# Mutating a nanobody against micrococcal nuclease

The target is micrococcal nuclease from Thermoactinomycetaceae.

Target sequence: MKRGFQLFLLVLLMAVSGCQLPSELDGLPLSETEHNQSESRNGKVLRVIDGDTLLVDVEGSKEKVRLIGVNTPETRHPEIGAQYFGKEASRYTEERLQGKRVRLETDVEERDRYGRLLAYVWLGDELFNATLIEEGMAQVMTVPPNEHYRDRFQQLQNEARKKGVGMWKEKGREGRDVEDCSGEIKGNITGDGDRIYHTRESPQYEVTQPERWFCTEKEAKAAGFRPPKGVR

Starting nanobody: EVQLVESGGGLVQPGGSLRLSCAASGFTLEVYGESWVRQAPGKGLEWVATISGFNGNIDYVDSVKGRFTISRDNAKKSLYLQMNSLRAEDTAVYYCAREDGGRDNIVYRGQGTLVTVSS

Folding the sequences together gives this model.
């Protein structure tokens, strides 16, 4: 049952002095202040494209925004259960962010090779990228140089696995045994779109820059990745 | 499950101090924003202070600025409100709350702890 907090808090915000004081602060020269704090921009979520990708109106410009540090499960591979949580993750992100005002914080690289804005997405005081991990709706996916929250995100994922939430249901107990994750398998997506996975035994493992990580070859295969030809 | 348990309320004279504590479980404090809200007798809920997730940014309602200090210990899963220079109008039930996307969307709160400021 919902708490009366939301309703009372909304009425309080509407009826009480909050609007006056923010209005006084809003009188500051925003362009100069925002430039000095250049890592953050306000936007409104127009559409949720999938669990980790948004269309956002950023100060009048429509931007595709890719959430830094996370990857939501695919929806096309039924074998490992990622399909269950691919739709679940998209629904979760839509329910939480569709139509909402957000603040976009950038890291070192502001855009990927597809021109998408790379961001940490703040919903009020909540870092939504972290929430996806906490709720088991996304896996950690760190792409250098955007590593600001890498270690903290990994800790959240470890805890989500232990708790068995989201995609980790029934895998949470197995996740403790797989926390060593000896199958730290790198999933590479080539420029031509080929999906190739590398185990630690692959000659290319160390030089591969992964787009995705898997714990088992079964997971990689279910996601449409194959081993390199002629090498096992 | 998410649980929040407040403590540290009591009777105090004007000008006095109290420290409120909130024990949290079932979630990671630094992921979400946490707030203190209060309800004076016969009145609606009033937002008092917030500490943001991950970056730890802090904000207060103007009436408590300089007198109240919110803090969070993520390792102890605890949220605190240090209240100094207390006034009669601070009399209220104080609630620890977890935000769900902002200060206007409180999903979880505890049972509250009563603070009475009286001579």
């Amino acid at each position: 049952m919902k708490r009366g907090f939301q309703l009372f808090l909304l009425v309080l915000l509407m009826a009480v002095s909050g609007c006056q004081l923010p209005s006084e602060l809003d009188g500051l020269p925003l362009s100069e202040t925002e430039h000095n704090q250049s890592e953050s921009r306000n936007g409104k979520v127009l559409r949720v494209i999938d669990g980790d990708t948004l269309l956002v109106d950023v100060e009048g410009s429509k931007e595709k925004v890719r959430l830094i540090g996370v990857n939501t499960p695919e929806t096309r591979h039924p074998e490992i259960g990622a399909q269950y949580f691919g739709k679940e993750a998209s629904r979760y992100t839509e329910e939480r962010l569709q139509g909402k005002r957000v603040r976009l914080e950038t890291d070192v690289e502001e855009r990927d090779r597809y021109g998408r804005l790379l961001a940490y997405v703040w919903l009020g005081d909540e870092l939504f990228n972290a929430t996806l991990i906490e709720e088991g709706m996304a896996q950690v996916m760190t792409v250098p140089p955007n590593e600001h929250y890498r270690d903290r995100f990994q800790q959240l994922q470890n805890e989500a696995r232990k708790k068995g939430v989201g995609m980790w249901k029934e895998k949470g107990r197995e996740g403790r045994d797989v926390e060593d994750c000896s199958g730290e398998i790198k999933g590479n997506i080539t420029g031509d779109g080929d999906r190739i996975y590398h185990t630690r035994e692959s000659p290319q493992y160390e030089v591969t820059q992964p787009e995705r990580w898997f714990c088992t070859e079964k997971e990689a295969k279910a996601a449409g990745f194959r081993p390199p030809k002629g090498v096992r | 499950e998410v649980q929040l348990v407040e403590s540290g309320g009591g009777l105090v004279q004007p000008g006095g101090s109290l420290r409120l504590s909130c024990a949290a479980s079932g979630f990671t404090l630094e992921v979400y924003g946490e707030s203190w809200v209060r309800q004076a007798p016969g009145k609606g809920l009033e937002w008092v202070a917030t500490i943001s997730g991950f970056n730890g940014n802090i904000d207060y309602v103007d009436s408590v600025k300089g007198r109240f200090t919110i803090s969070r210990d993520n390792a102890k899963k605890s949220l605190y409100l240090q209240m100094n220079s207390l006034r009669a109008e601070d009399t209220a039930v104080y609630y620890c709350a977890r935000e769900d996307g902002g200060r206007d969307n409180i999903v979880y709160r505890g049972q509250g702890t009563l603070v009475t400021v009286s001579s």

Every structure here is a computer model, and every effect on binding is predicted from those models rather than measured.

## E34->M and F54->M

In the starting nanobody, E34 in CDR1 makes no lasting target contact, while F54 in CDR2 sits against the target's L127, A130, Y149, R152, F153 and L156. With both changed to methionine, the mutant comes out far ahead in the prediction and becomes the working design.

M54 keeps those neighbours and the backbone hydrogen bond to R152, and M34 also lacks a steady partner. Nanobody T28 gains a hydrogen bond to target K163. Flexible methionine may fit the largely hydrophobic pocket better, but this pair cannot separate the mutations' contributions.

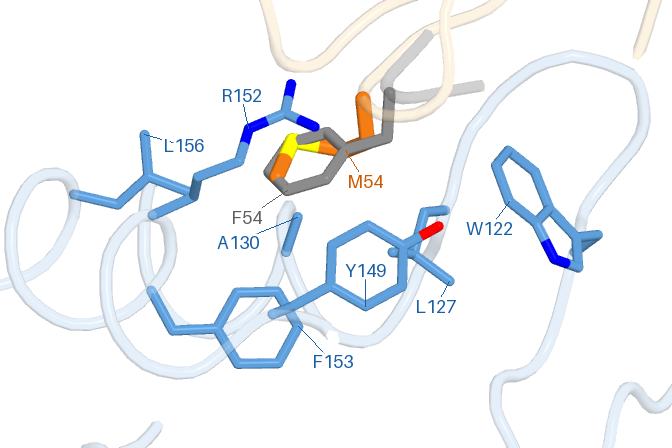
F54->M, with the old side chain gray, the new one orange, and target residues including L127, Y149 and F153 blue. The close-ups each come from a single predicted structure, whose polar contacts are dashed; the text counts only contacts that most of the models share.

## V31->A and D100->G

V31 in CDR1 nestles against target A130, T131, E134 and L156, while D100 in CDR3 forms a salt bridge with target R96. Shrinking both is predicted to be severely damaging.

No reliable binding arrangement emerges. Lost packing, a lost charge pair or a looser loop could each be responsible.

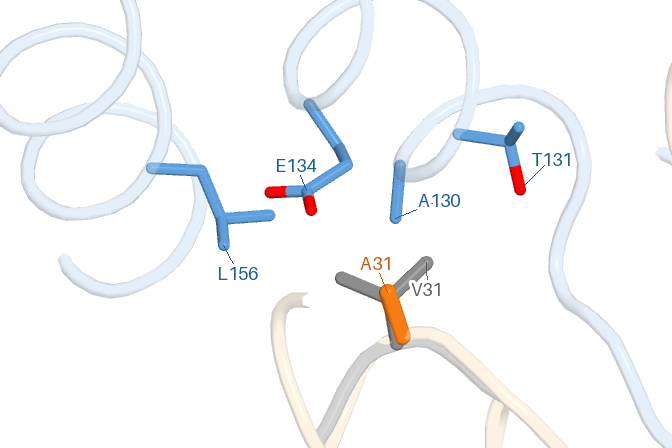
V31->A, overlaid on the earlier pose beside target A130, T131, E134 and L156.

## M54->W

Tryptophan replaces the nanobody methionine lying among target L127, Y149 and F153. The mutant badly underperforms the working design in silico.

The model cannot place it with confidence, possibly because the rigid indole is too large for the pocket.

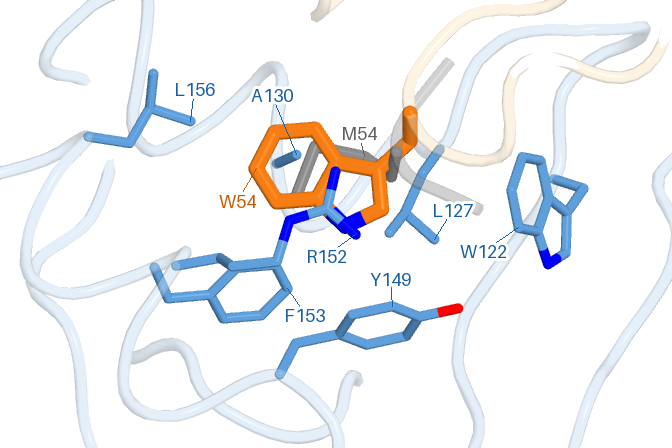
M54->W among target residues including L127, Y149 and F153.

## S52->K and G101->L

S52 in CDR2 rests against target D125, and G101 in CDR3 grazes target L123 and G124. The predicted effect of enlarging both is strongly negative, so neither mutation is kept.

The mutant's placement is uncertain. Either long side chain might crowd this target loop.

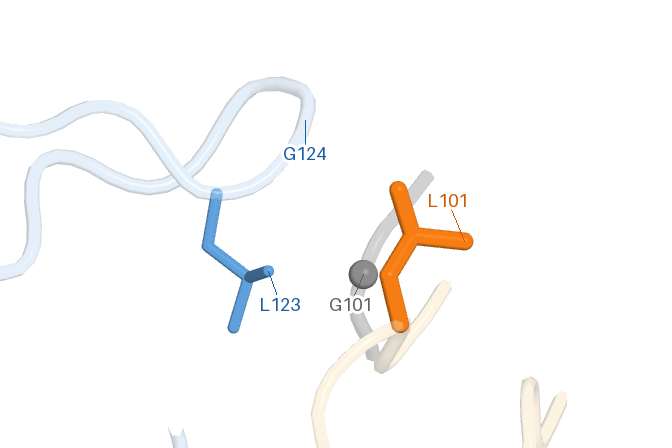
G101->L beside target L123 and G124.

## Y32->R

Y32 in CDR1 lies against target E126, T131 and E134 and hydrogen-bonds to E135. Arginine here is predicted to be advantageous and joins the working design.

R32 forms salt bridges with E126, E134 and E135. Matching this acidic cluster with a positive charge probably outweighs any repulsion from the target's nearby R96.

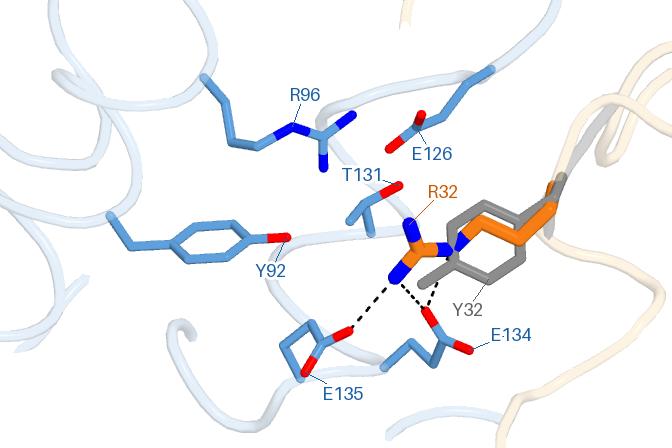
Y32->R with target residues including R96, E126, E134 and E135.

## M54->F

Nanobody M54, still in the pocket around target L127 and F153, returns to phenylalanine while M34 and R32 remain. This mutant comes out far behind in the prediction, and M54 stays.

There is no dependable pose to inspect, but the single change shows that methionine itself matters in this background. Phenylalanine does fit in the starting model, so methionine's edge may be adaptability more than size alone.

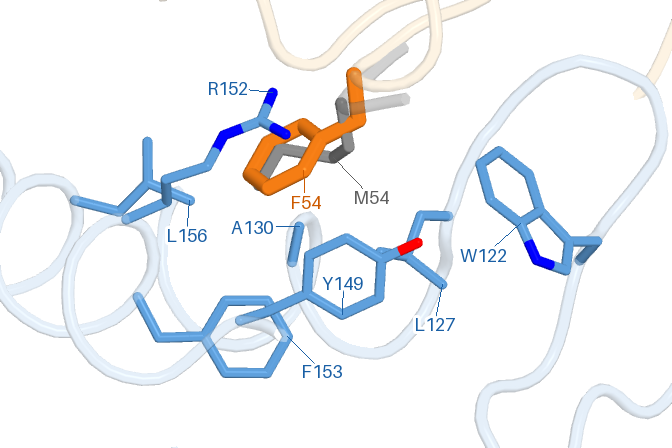
M54->F amid target residues including L127, F153 and L156.

## S52->G and E99->R

Both nanobody residues meet target D125: S52 hydrogen-bonds to it, and E99 in CDR3 brings a like charge alongside. The double mutant underperforms in silico and is set aside.

R99 forms a salt bridge with D125, but G52 loses the hydrogen bond. Nanobody T50 also loses its packing against D125, as does M54 against target F153. These losses may outweigh the new charge pair, though neither mutation can be blamed alone.

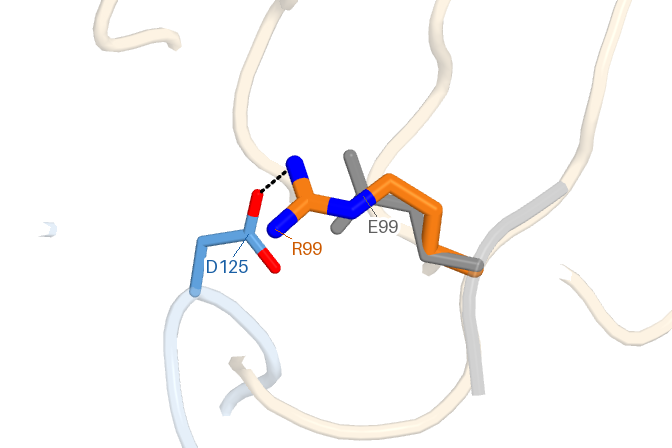
E99->R near target D125, with the old binder overlaid on the new pose.

## V31->I

Isoleucine adds a carbon to nanobody V31, which touches the target's helical residues A130, T131, E134 and L156. The predicted effect is sharply negative, and valine is retained.

I31 keeps those contacts except T131. The site may be too snug to seat a longer branch in the same way.

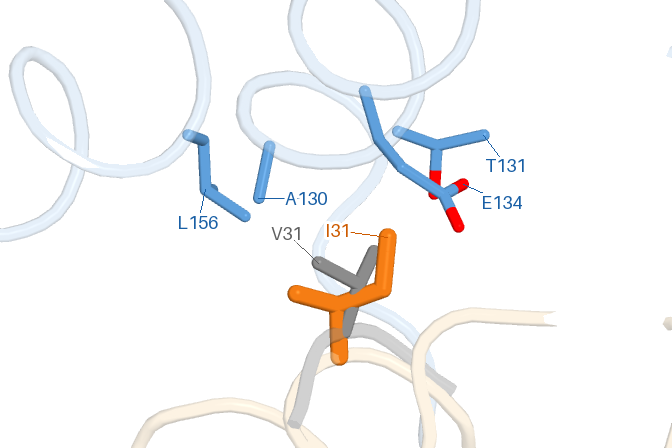
V31->I against target A130, T131, E134 and L156.

## R103->Y

R103 in CDR3 forms a salt bridge with target D125. Substituting tyrosine is predicted to be highly damaging.

The nanobody shifts, with Y103 leaning on D125 and hydrogen-bonding to target R3. These neutral contacts apparently cannot replace the charge pair.

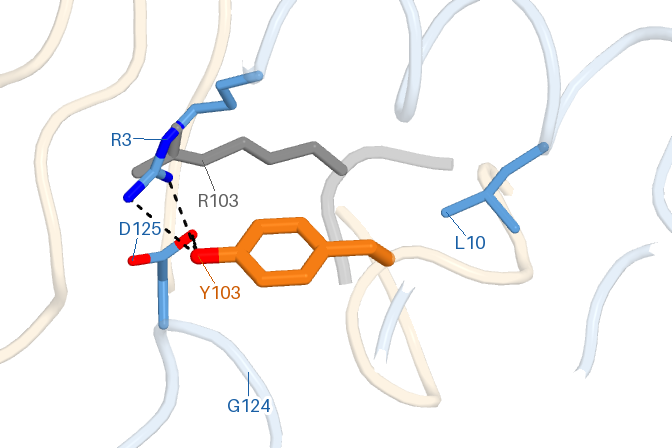
R103->Y near target R3 and D125, with the old binder superposed on the new pose.

## D100->E

Nanobody D100 pairs with target R96 but also lies near the like-charged E126. Glutamate is predicted to be tolerated, with about the same result as the working design, which keeps D100.

E100 preserves the salt bridge and is no longer close to E126. Either acid seems to serve, suggesting that this repulsion costs little.

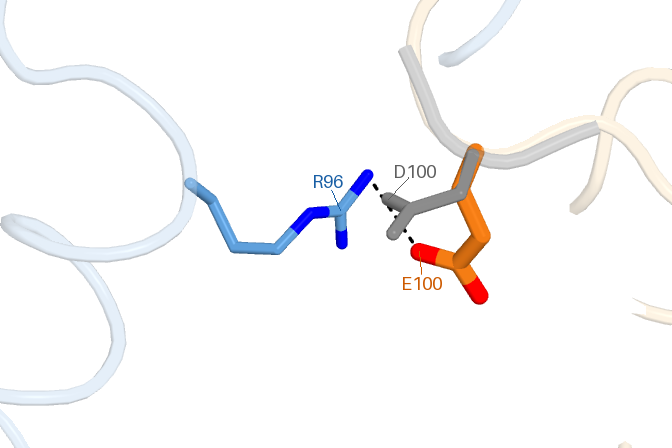
D100->E beside target R96, with the old binder overlaid on the new pose.

## R103->S

Nanobody R103, the salt-bridge partner of target D125, is shortened to serine. The mutant falls far behind the working design in the prediction.

S103 finds no consistent partner. Since both small and bulky neutral replacements fare poorly, arginine's charge and reach are probably what count.

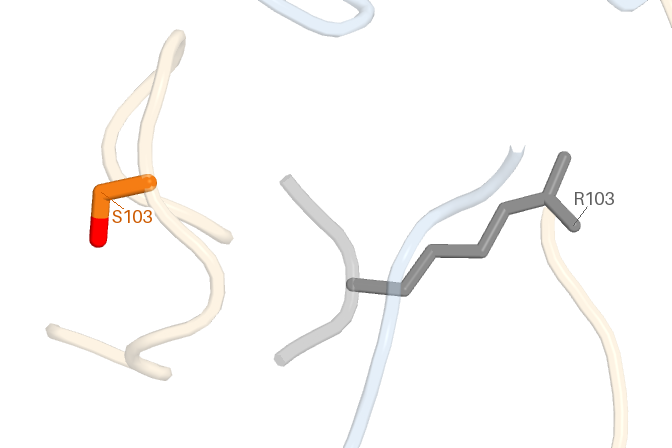
R103->S, with the old binder overlaid on the new pose and no target residue close enough to draw.

## G101->R and R103->W

Nanobody G101 brushes target L123 and G124, while R103 pairs with D125. Placing arginine at 101 and tryptophan at 103 has a strongly negative predicted effect, and both are dropped.

The model settles on no trustworthy pose. Losing R103's charge may be explanation enough, though crowding at 101 could contribute.

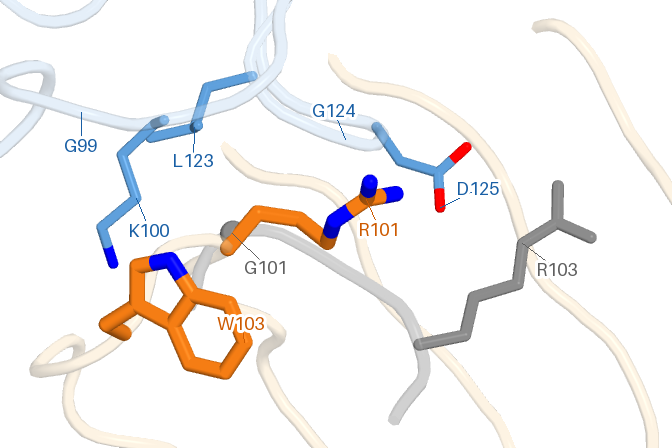
G101->R and R103->W, overlaid on the earlier pose near target L123, G124 and D125.

## N55->I

N55 in CDR2 rests against target W122. With isoleucine there, the mutant comes out behind in the prediction, so N55 stays.

I55 touches both W122 and target Y149, but nanobody S52 loses its hydrogen bond to target D125. The extra hydrophobic contact may come at the cost of CDR2's alignment.

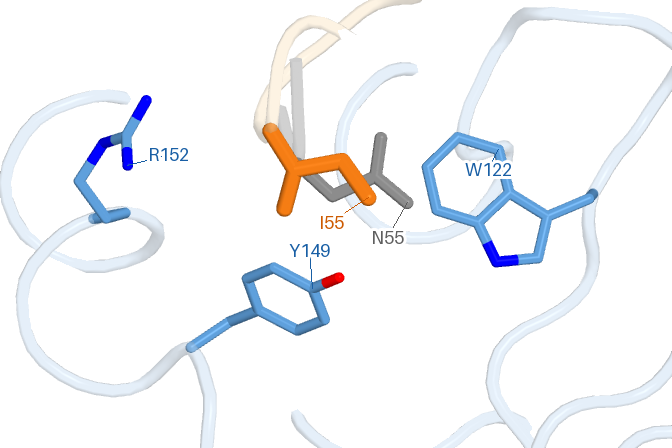
N55->I beside target W122, Y149 and R152.

## E99->L

Nanobody E99 sits against target D125, acid beside acid. The leucine mutant outperforms the working design in silico and takes its place.

L99 only skims D125, while nanobody G101 gains backbone hydrogen bonds to D125 and E126. Nanobody D100 trades its salt bridge with target R96 for packing. Removing the repulsion plausibly lets CDR3 settle against the acidic loop.

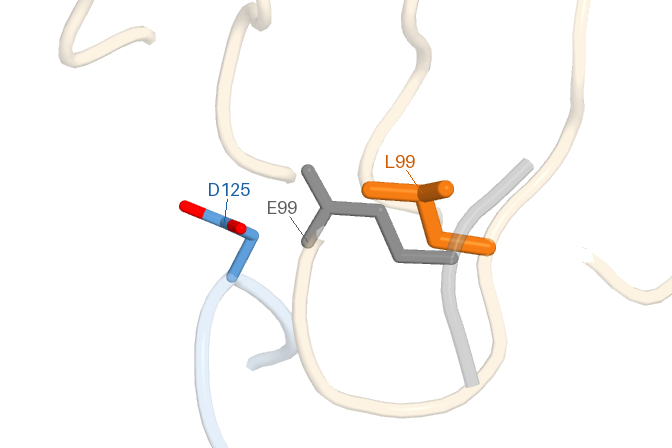
E99->L next to target D125.

## V31->I alongside L99

With L99 in place, nanobody V31 still contacts target A130, T131, E134 and L156. Isoleucine in this background is predicted to be very damaging, and valine stays.

I31 again misses T131. The pose also shifts: nanobody M54 loses target F153 and L156, and R103 loses a backbone hydrogen bond to target D125, although T28 gains a hydrogen bond to target E134. Extra bulk at 31 seems to unseat the neighbouring pocket contacts.

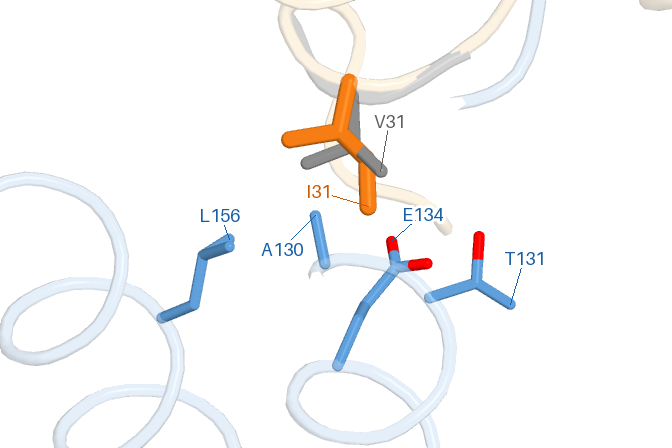
V31->I near target A130, T131, E134 and L156, with the old binder overlaid on the new pose.

## What this target wants from a binder

The best design of the series carries Y32->R, E34->M, F54->M and E99->L. It comes out far ahead of the start in the prediction, with a confidently modelled interface.

Final nanobody: EVQLVESGGGLVQPGGSLRLSCAASGFTLEVRGMSWVRQAPGKGLEWVATISGMNGNIDYVDSVKGRFTISRDNAKKSLYLQMNSLRAEDTAVYYCARLDGGRDNIVYRGQGTLVTVSS

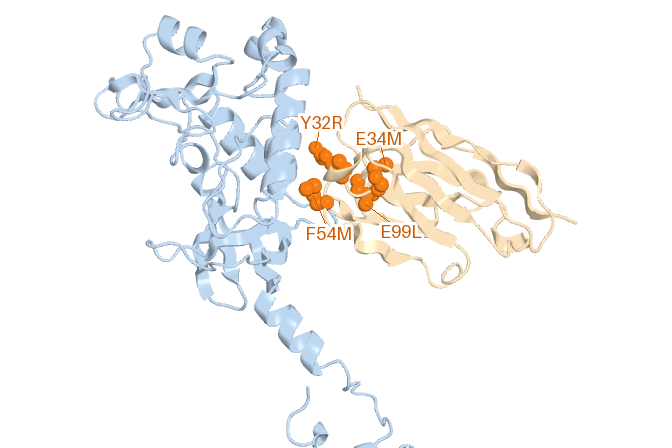
The final complex, with the target pale blue, the nanobody pale orange and the mutated side chains as orange spheres.

The predictions favor closely fitted hydrophobic side chains: flexible methionine at nanobody position 54, in the pocket around target L127, Y149 and F153, and compact valine at 31 against the helices. They also favor charge matching, with R32 facing target E126, E134 and E135, R103 paired with D125, and neutral leucine in place of the acid at 99.

Nanobody S52 and G101 hydrogen-bond to the target's D125 loop and appear worth keeping, though neither is mutated alone. Asparagine is preferred to isoleucine at 55, position 100 accepts either acid where tested, and M34's own contribution is unresolved.

The changes to avoid, according to the predictions, are aromatic rings at 54, extra bulk at 31, loss of the positive charge at 103, and added contacts that cost hydrogen bonds to target D125.